# Side-chain replacements in a minibinder against a copper-binding protein

A tryptophan on a β-strand marks the binding site of this target, a copper-binding protein from Pseudomonadota. Around it lie a tyrosine, aliphatic side chains, several glutamates and a histidine-rich segment.

Target sequence: MTIRNNIILAGLAATCIYFSAATAHHSHGNYEMTEYTHLEGTVMELHWMNPHTWIYLEVQDGNEEAMVWALEGGSPGALLRGGWEPDTIEAGDEITVRCHRLKDDSNGCLLGFIALPGGEEKEFD

Starting minibinder, 86 residues: MEIIKEGNGYLLIYKDVPVIVRYFEKHKVLGVFFLFENDIRLFMADVDDFKESNIEKYVKKLYDKLQEMVKEGDDSFSVFLKGFLN

Predicted complex (target, then binder):
Amino acid sequence: MTIRNNIILAGLAATCIYFSAATAHHSHGNYEMTEYTHLEGTVMELHWMNPHTWIYLEVQDGNEEAMVWALEGGSPGALLRGGWEPDTIEAGDEITVRCHRLKDDSNGCLLGFIALPGGEEKEFD
Amino acid sequence: MEIIKEGNGYLLIYKDVPVIVRYFEKHKVLGVFFLFENDIRLFMADVDDFKESNIEKYVKKLYDKLQEMVKEGDDSFSVFLKGFLN
């Protein structure tokens, strides 16, 4: 009885913590939404996942080694409505993006627009 | 812990959470997705000497950091943790 009650309480506490984190997890609070950052790089991987797609982008910064950026995109449903498909962007593609960089200046960005080679930029949020 | 290699990444379950691990050897950067039921959290960290045998250790450290962030009300979707795994 007591052990079972302790397990239930521990499970509820863990669930509450998880829900609190999810509730406090606002979609854009940690990105600098007042301006765009412009990046140019080579697609390393695209992760077509709910609730957000993600792109790993290799960005060359002058004479320094190339860096990996993590780009958060829209949901698969929103992107499909906008004309994107999972294979529209492939590893090795060179792209330019306009995105909202993380406020701490780390290499994370919330995608606004992507331009494929030779194409016009298109919304990816 | 059971770790499945797929292409350039690793798939595992940690504390009932699906996890995708990707190491970019050229850049010495580890990327880790925690795939919660209604959310995805991404951690990136530099790892100078990546070893497959350390994947569970990396994931555990990042999971513990996530729990700490949740407790403190940090709602970051992605975080780059310089030096955290070295």
């Amino acid at each position: 009885m007591t052990i079972r009650n302790n397990i239930i309480l521990a499970g509820l506490a863990a669930t509450c913590i998880y829900f609190s984190a999810a509730t406090a997890h606002h979609s854009h609070g940690n990105y600098e939404m007042t301006e765009y950052t412009h990046l140019e790089g080579t697609v390393m991987e695209l992760h077509w996942m709910n609730p957000h797609t993600w792109i790993y982008l290799e960005v060359q910064d002058g004479n320094e080694e190339a860096m990996v950026w993590a780009l958060e995109g829209g949901s698969p449903g929103a992107l499909l409505r906008g004309g994107w498909e999972p294979d529209t962007i492939e590893a090795g593609d060179e792209i330019t993006v306009r995105c909202h960089r993380l406020k701490d200046d780390s290499n994370g960005c919330l995608l606004g627009f992507i331009a494929l080679p030779g194409g016009e930029e298109k919304e990816f949020d | 812990m059971e770790i499945i290699k797929e292409g350039n990444g690793y798939l595992l379950i940690y504390k009932d959470v699906p996890v995708i691990v990707r190491y970019f050897e050229k850049h010495k950067v580890l990327g880790v997705f925690f795939l919660f039921e209604n959310d995805i959290r991404l951690f990136m960290a530099d790892v100078d000497d990546f070893k497959e045998s350390n994947i569970e250790k990396y994931v555990k450290k990042l999971y513990d950091k996530l729990q700490e962030m949740v407790k403190e009300g940090d709602d970051s979707f992605s975080v780059f943790l310089k030096g955290f795994l070295n």

All structures and outcomes here are computed rather than measured, and real binding may differ. Each round makes replacements in the parent sequence, the best design up to that point, and is compared with it.

## Round 1. Leu42 to Pro

Replacing binder Leu42 with Pro reduces predicted binding. From strand 5, leucine rests against target Trp54 and Tyr56; proline keeps only Trp54, and the binder shifts. Its shorter reach and missing backbone NH probably both suit this strand poorly.

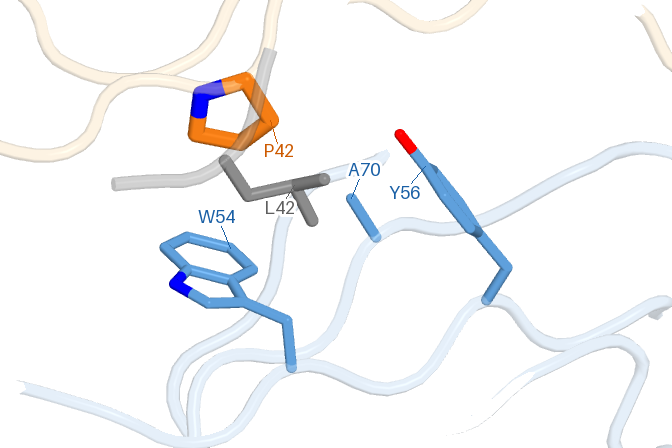
Leu42 to Pro, with the old side chain in gray, the new in orange, and target Trp54, Tyr56 and Ala70 in blue. Each close-up shows one of several predicted models, with close polar atoms joined by dashes; some don't hold up in repeat predictions, and the text doesn't count them.

## Round 2. His27 to Tyr

Binder His27 to Tyr brings a large predicted loss. The loop histidine hydrogen-bonds to target Glu58 and lies against target Met44 and Ala66 through Val68. The variant cannot be placed reliably, perhaps because the longer tyrosine cannot reproduce that geometry.

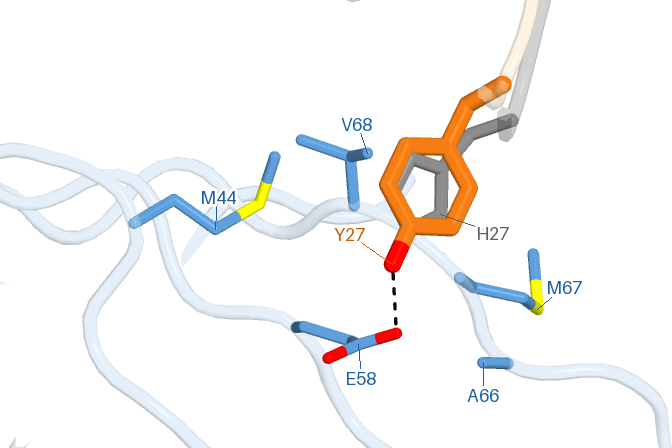
His27 to Tyr beside target Met44, Glu58, Ala66, Met67 and Val68.

## Round 3. Phe24 to Trp and His27 to Ser

With binder Phe24 changed to Trp and His27 to Ser, the modelled interface deteriorates sharply. Phe24, on strand 3, covers target Met44, Glu45, Tyr56 and Val68 in the parent, whereas the variant has no dependable binding mode. Crowding by tryptophan, serine falling short of target Glu58, or both could be responsible.

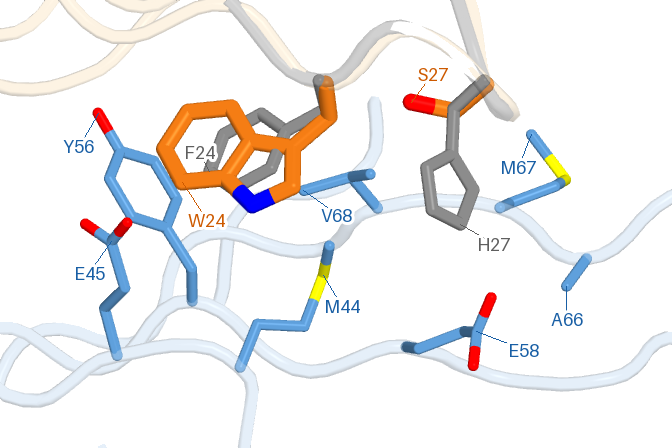
Phe24 to Trp and His27 to Ser, superposed on the parent's pose, near target Met44, Tyr56, Glu58 and Val68.

## Round 4. Met44 to Gln

Changing the binder's Met44 to Gln is expected to reduce affinity greatly. This strand 5 methionine meets target Tyr56, Val68 and Ala70, and with glutamine the binder's placement becomes uncertain. Burying an amide against this largely nonpolar patch is probably costly.

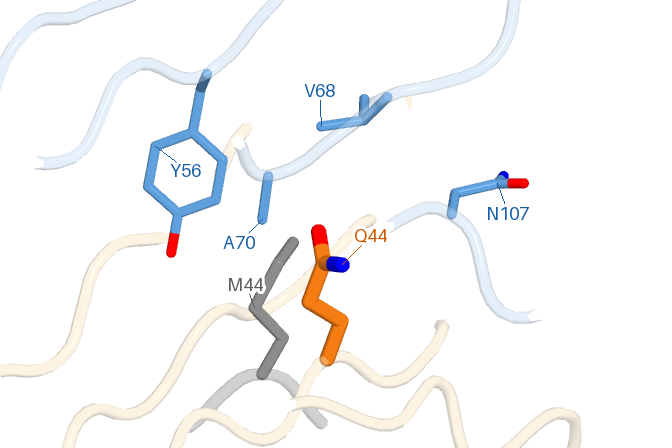
Binder Met44 to Gln with target Tyr56, Val68, Ala70 and Asn107.

## Round 5. Ile20 to Val

Ile20 to Val gives a poorer predicted binder. The isoleucine, on binder strand 3, only grazes target His47 and Met49; valine holds no lasting contact, and the binder moves. Such light contacts hardly explain the loss.

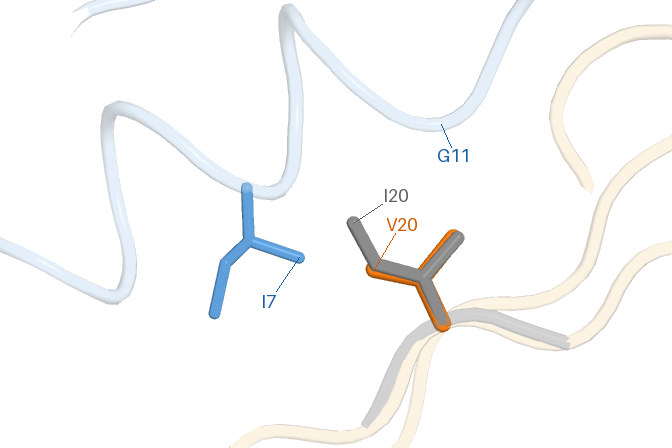
Ile20 to Val, with the parent superposed on the new pose, near target Ile7 and Gly11.

## Round 6. Phe77 to Ser

Binder Phe77 to Ser produces a large predicted gain and is carried forward. The loop phenylalanine lies against target His25, His26, Ser27 and Tyr31. With serine the binder repositions, and this residue contacts target Trp54 and hydrogen-bonds to Glu72, while binder Ile40 also reaches Trp54. A hydrogen-bond donor appears to suit the target carboxylate.

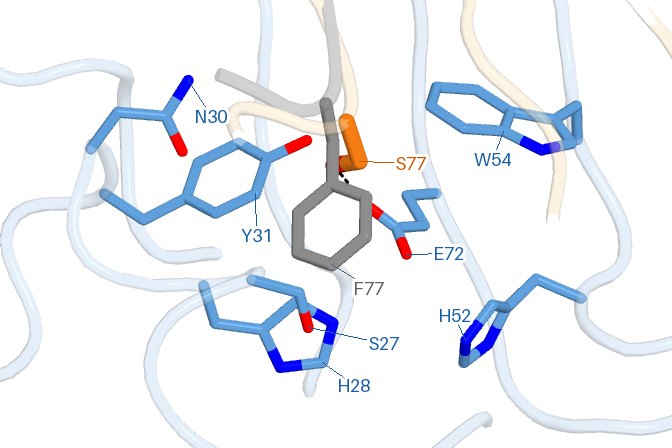
Phe77 to Ser among target Ser27, Tyr31, Trp54 and Glu72.

## Round 7. Asn38 to Gly

Predicted binding is improved by binder Asn38 to Gly, which joins the parent sequence. Both loop residues skim target Pro51, and glycine also brushes Thr15 and Phe19. Binder Val29 gains contact with target Val68, while contacts from binder Leu35 to target Met49 and from binder Ser76 to target Asn30 are lost. These mixed changes offer no clear explanation.

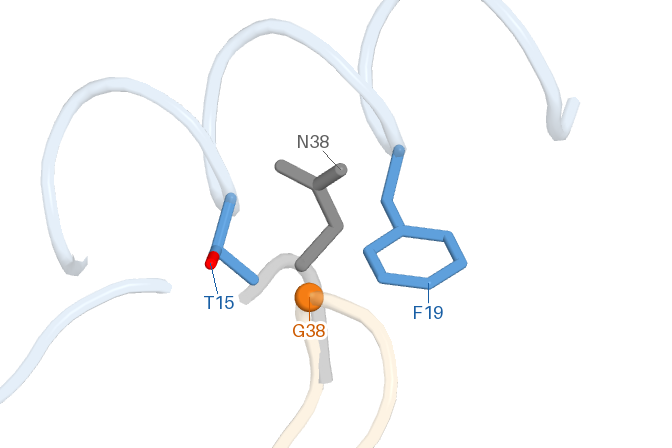
Asn38 to Gly, with the parent superposed on the new pose, near target Thr15 and Phe19.

## Round 8. Asp75 to Ser and Phe80 to Asn

Together, binder Asp75 to Ser and Phe80 to Asn reduce predicted binding. The loop serine adds a hydrogen bond to the backbone of target His25. On strand 6, however, Phe80 spans target Leu102 and Ser106 through Gly108, and asparagine retains only Ser106. Losing the ring is a plausible cause, though the replacements are not separated.

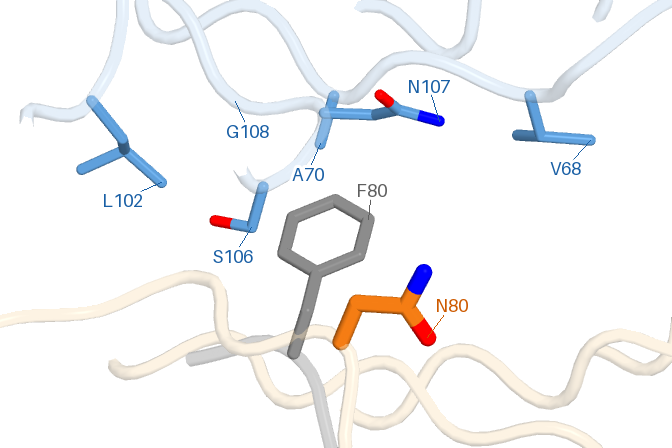
Phe80 to Asn facing target Leu102, Ser106, Asn107 and Gly108.

## Round 9. Ile40 to Lys and Ser76 to Phe

Combining Ile40 to Lys with Ser76 to Phe yields a far poorer predicted binder. On binder strand 5, lysine gives up target Met49 and Asn50, keeps Pro51 and Trp54, and hydrogen-bonds to the His52 backbone. Binder Val29, Phe33 and Met44 each lose packing, while loop position 76 stays marginal. A charge on this mostly nonpolar surface may be to blame, but Phe76 could contribute.

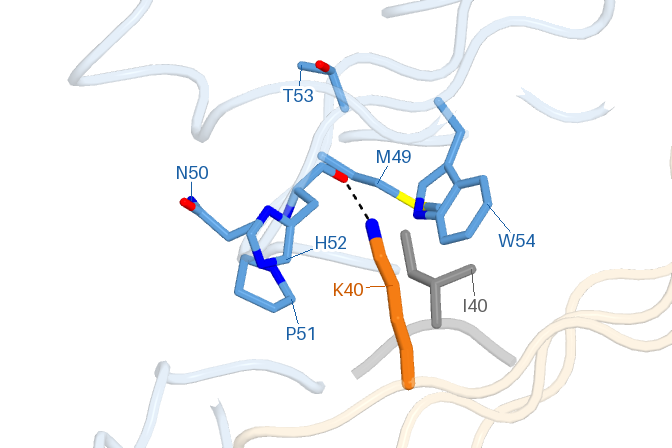
Ile40 to Lys along target Met49 through Trp54.

## Round 10. Val29 to Met and Phe80 to Asp

Binder Val29 to Met with Phe80 to Asp results in a predicted loss. Methionine, on strand 4, fails to keep valine's contact with target Val68. Aspartate, like asparagine before it, reaches only target Ser106. Both replacements remove nonpolar packing, so either could matter.

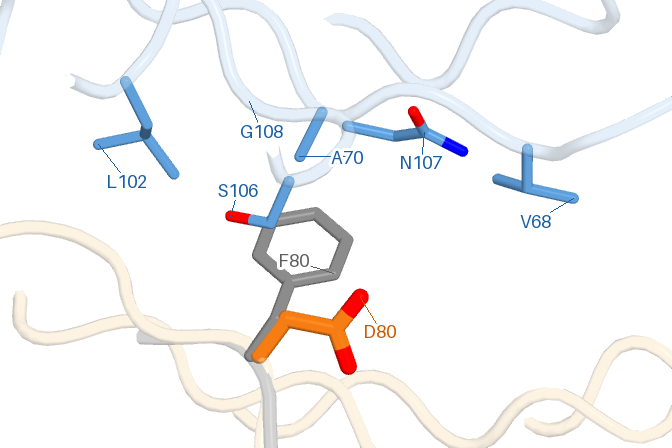
Phe80 to Asp near target Val68, Leu102, Ser106 and Gly108.

## Round 11. Ser77 to His and Ser78 to Leu

When binder Ser77 becomes His and Ser78 becomes Leu, the modelled interface improves, and both are retained. Histidine preserves the contact with target Trp54 and the hydrogen bond to Glu72, and bonds to Ser27 in place of Tyr31. Leucine, on strand 6, also gives up a hydrogen bond to target Tyr31, but keeps the backbone bond to Asn30 and extends its packing from Trp54 to Tyr31, Ala70, Leu102 and Gly108. Fuller coverage by the pair probably outweighs the lost bonds.

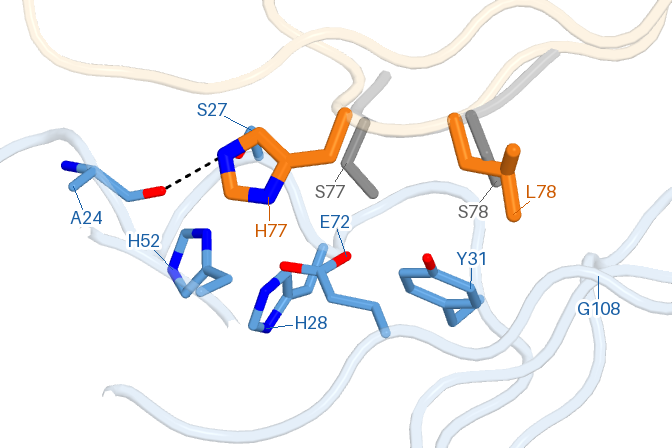
Ser77 to His and Ser78 to Leu with target Ser27, Tyr31, Glu72 and Gly108.

## Round 12. Asp75 to Asn

Binder Asp75 to Asn leaves predicted binding essentially unchanged, so the parent stands. Asparagine keeps target Ser27 and adds His26, while binder His77 loses its hydrogen bond to Ser27. The negative charge at this loop position seems dispensable.

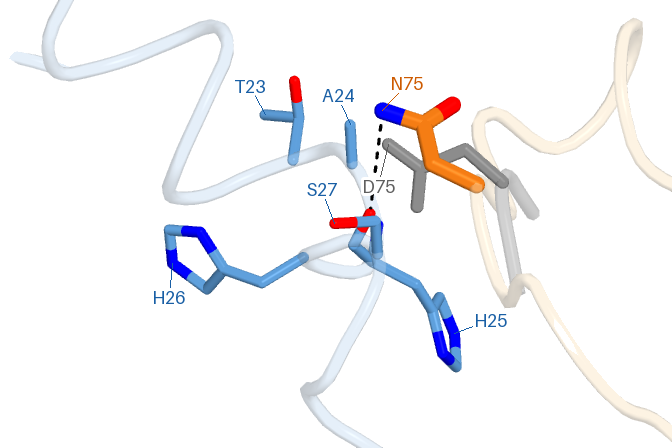
Asp75 to Asn alongside target Thr23 through Ser27.

## Round 13. Glu6 to Thr

Binder Glu6 to Thr has little effect on expected affinity and is not kept. Neither residue engages the target consistently from strand 1, as befits a position outside the interface.

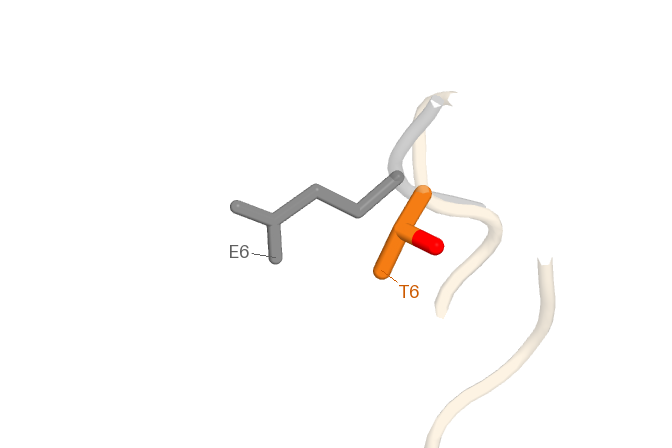
Glu6 to Thr, with no target residue close enough to draw.

## Round 14. Ser76 to Tyr

Ser76 to Tyr makes a comparable predicted binder and is not adopted. The binder's loop serine lightly touches target Ser27 and Asn30, whereas tyrosine settles against His26, Gly29 and Asn30. Binder His77 also gains a hydrogen bond to target His28. Additional contacts evidently need not bring a predicted gain.

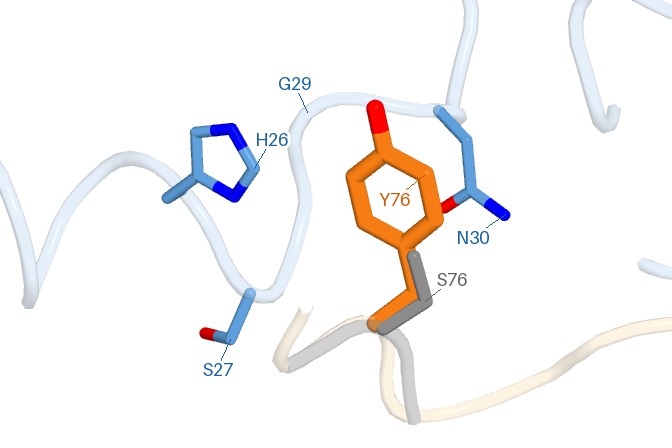
Ser76 to Tyr beside target His26, Ser27, Gly29 and Asn30.

## Round 15. Leu12 to Ala and Phe33 to Met

With binder Leu12 changed to Ala and Phe33 to Met, predicted binding is about the same, and the parent remains. Position 12, on strand 2, has no persistent target contact either way. On strand 4, methionine keeps target His47, Trp54 and Tyr56 but loses Met49. A flexible nonpolar chain can apparently stand in for the ring, perhaps helped by new contacts from binder Asp39 and Ile40 to target His52.

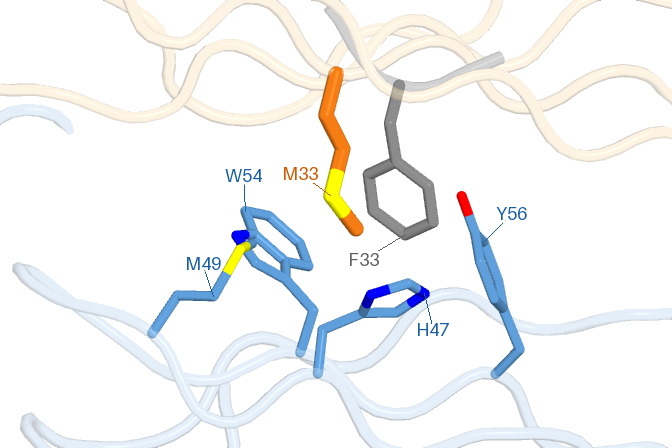
Phe33 to Met against target His47, Met49, Trp54 and Tyr56.

## Round 16. Gly38 to Val

Binder Gly38 to Val is predicted to be roughly neutral, and glycine stays. Valine still skims target Pro51, and binder Leu35 regains target Met49. Glycine's flexibility is therefore unlikely to explain its advantage over asparagine.

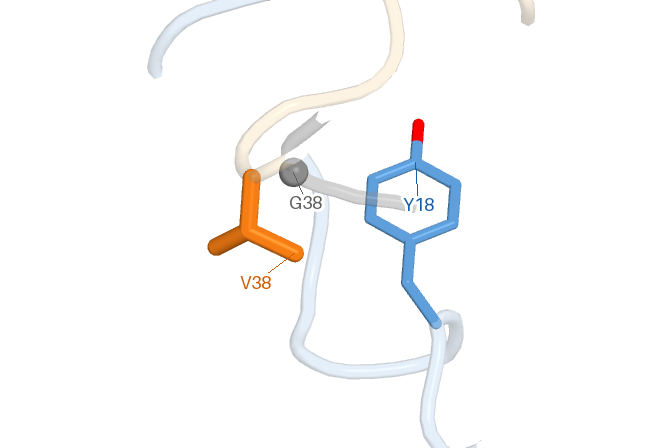
Gly38 to Val, with the parent superposed on the new pose, near target Tyr18.

## The final design and the target's preferences

The best design is that of round 11, which carries Gly38, His77 and Leu78 and is a far better predicted binder than the start.

Final sequence: MEIIKEGNGYLLIYKDVPVIVRYFEKHKVLGVFFLFEGDIRLFMADVDDFKESNIEKYVKKLYDKLQEMVKEGDDSHLVFLKGFLN

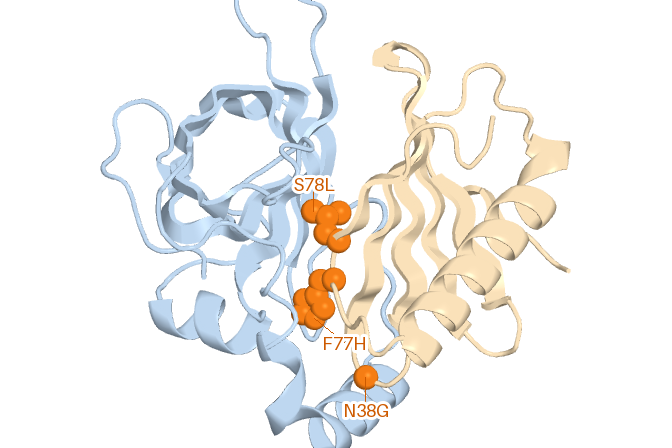
The final complex, with the target in pale blue, the binder in pale orange and side chains that differ from the start as orange spheres.

The predictions favor a nonpolar binder face over target Trp54, Tyr56, Val68 and Ala70, supplied by binder Phe24, Val29, Phe33, Ile40, Leu42 and Met44, with methionine tolerated at position 33. Binder Leu78 and Phe80 extend this face to target Leu102 and Gly108.

The target's glutamates are best matched by polar partners in the models. Binder Arg22 and Lys26 form salt bridges with target Glu45 and Glu58, respectively, and binder His27 hydrogen-bonds to Glu58. At binder position 77, serine or histidine able to bond with target Glu72 is favored over phenylalanine.

In the binder, the predictions disfavor proline at 42, glutamine at 44, tyrosine at 27, valine at 20 and asparagine at 38. Lysine at 40 and small polar residues at 80 also look unfavorable, though only on the evidence of paired replacements. Positions 6, 75 and 76 accept the single replacements tried, without predicted benefit.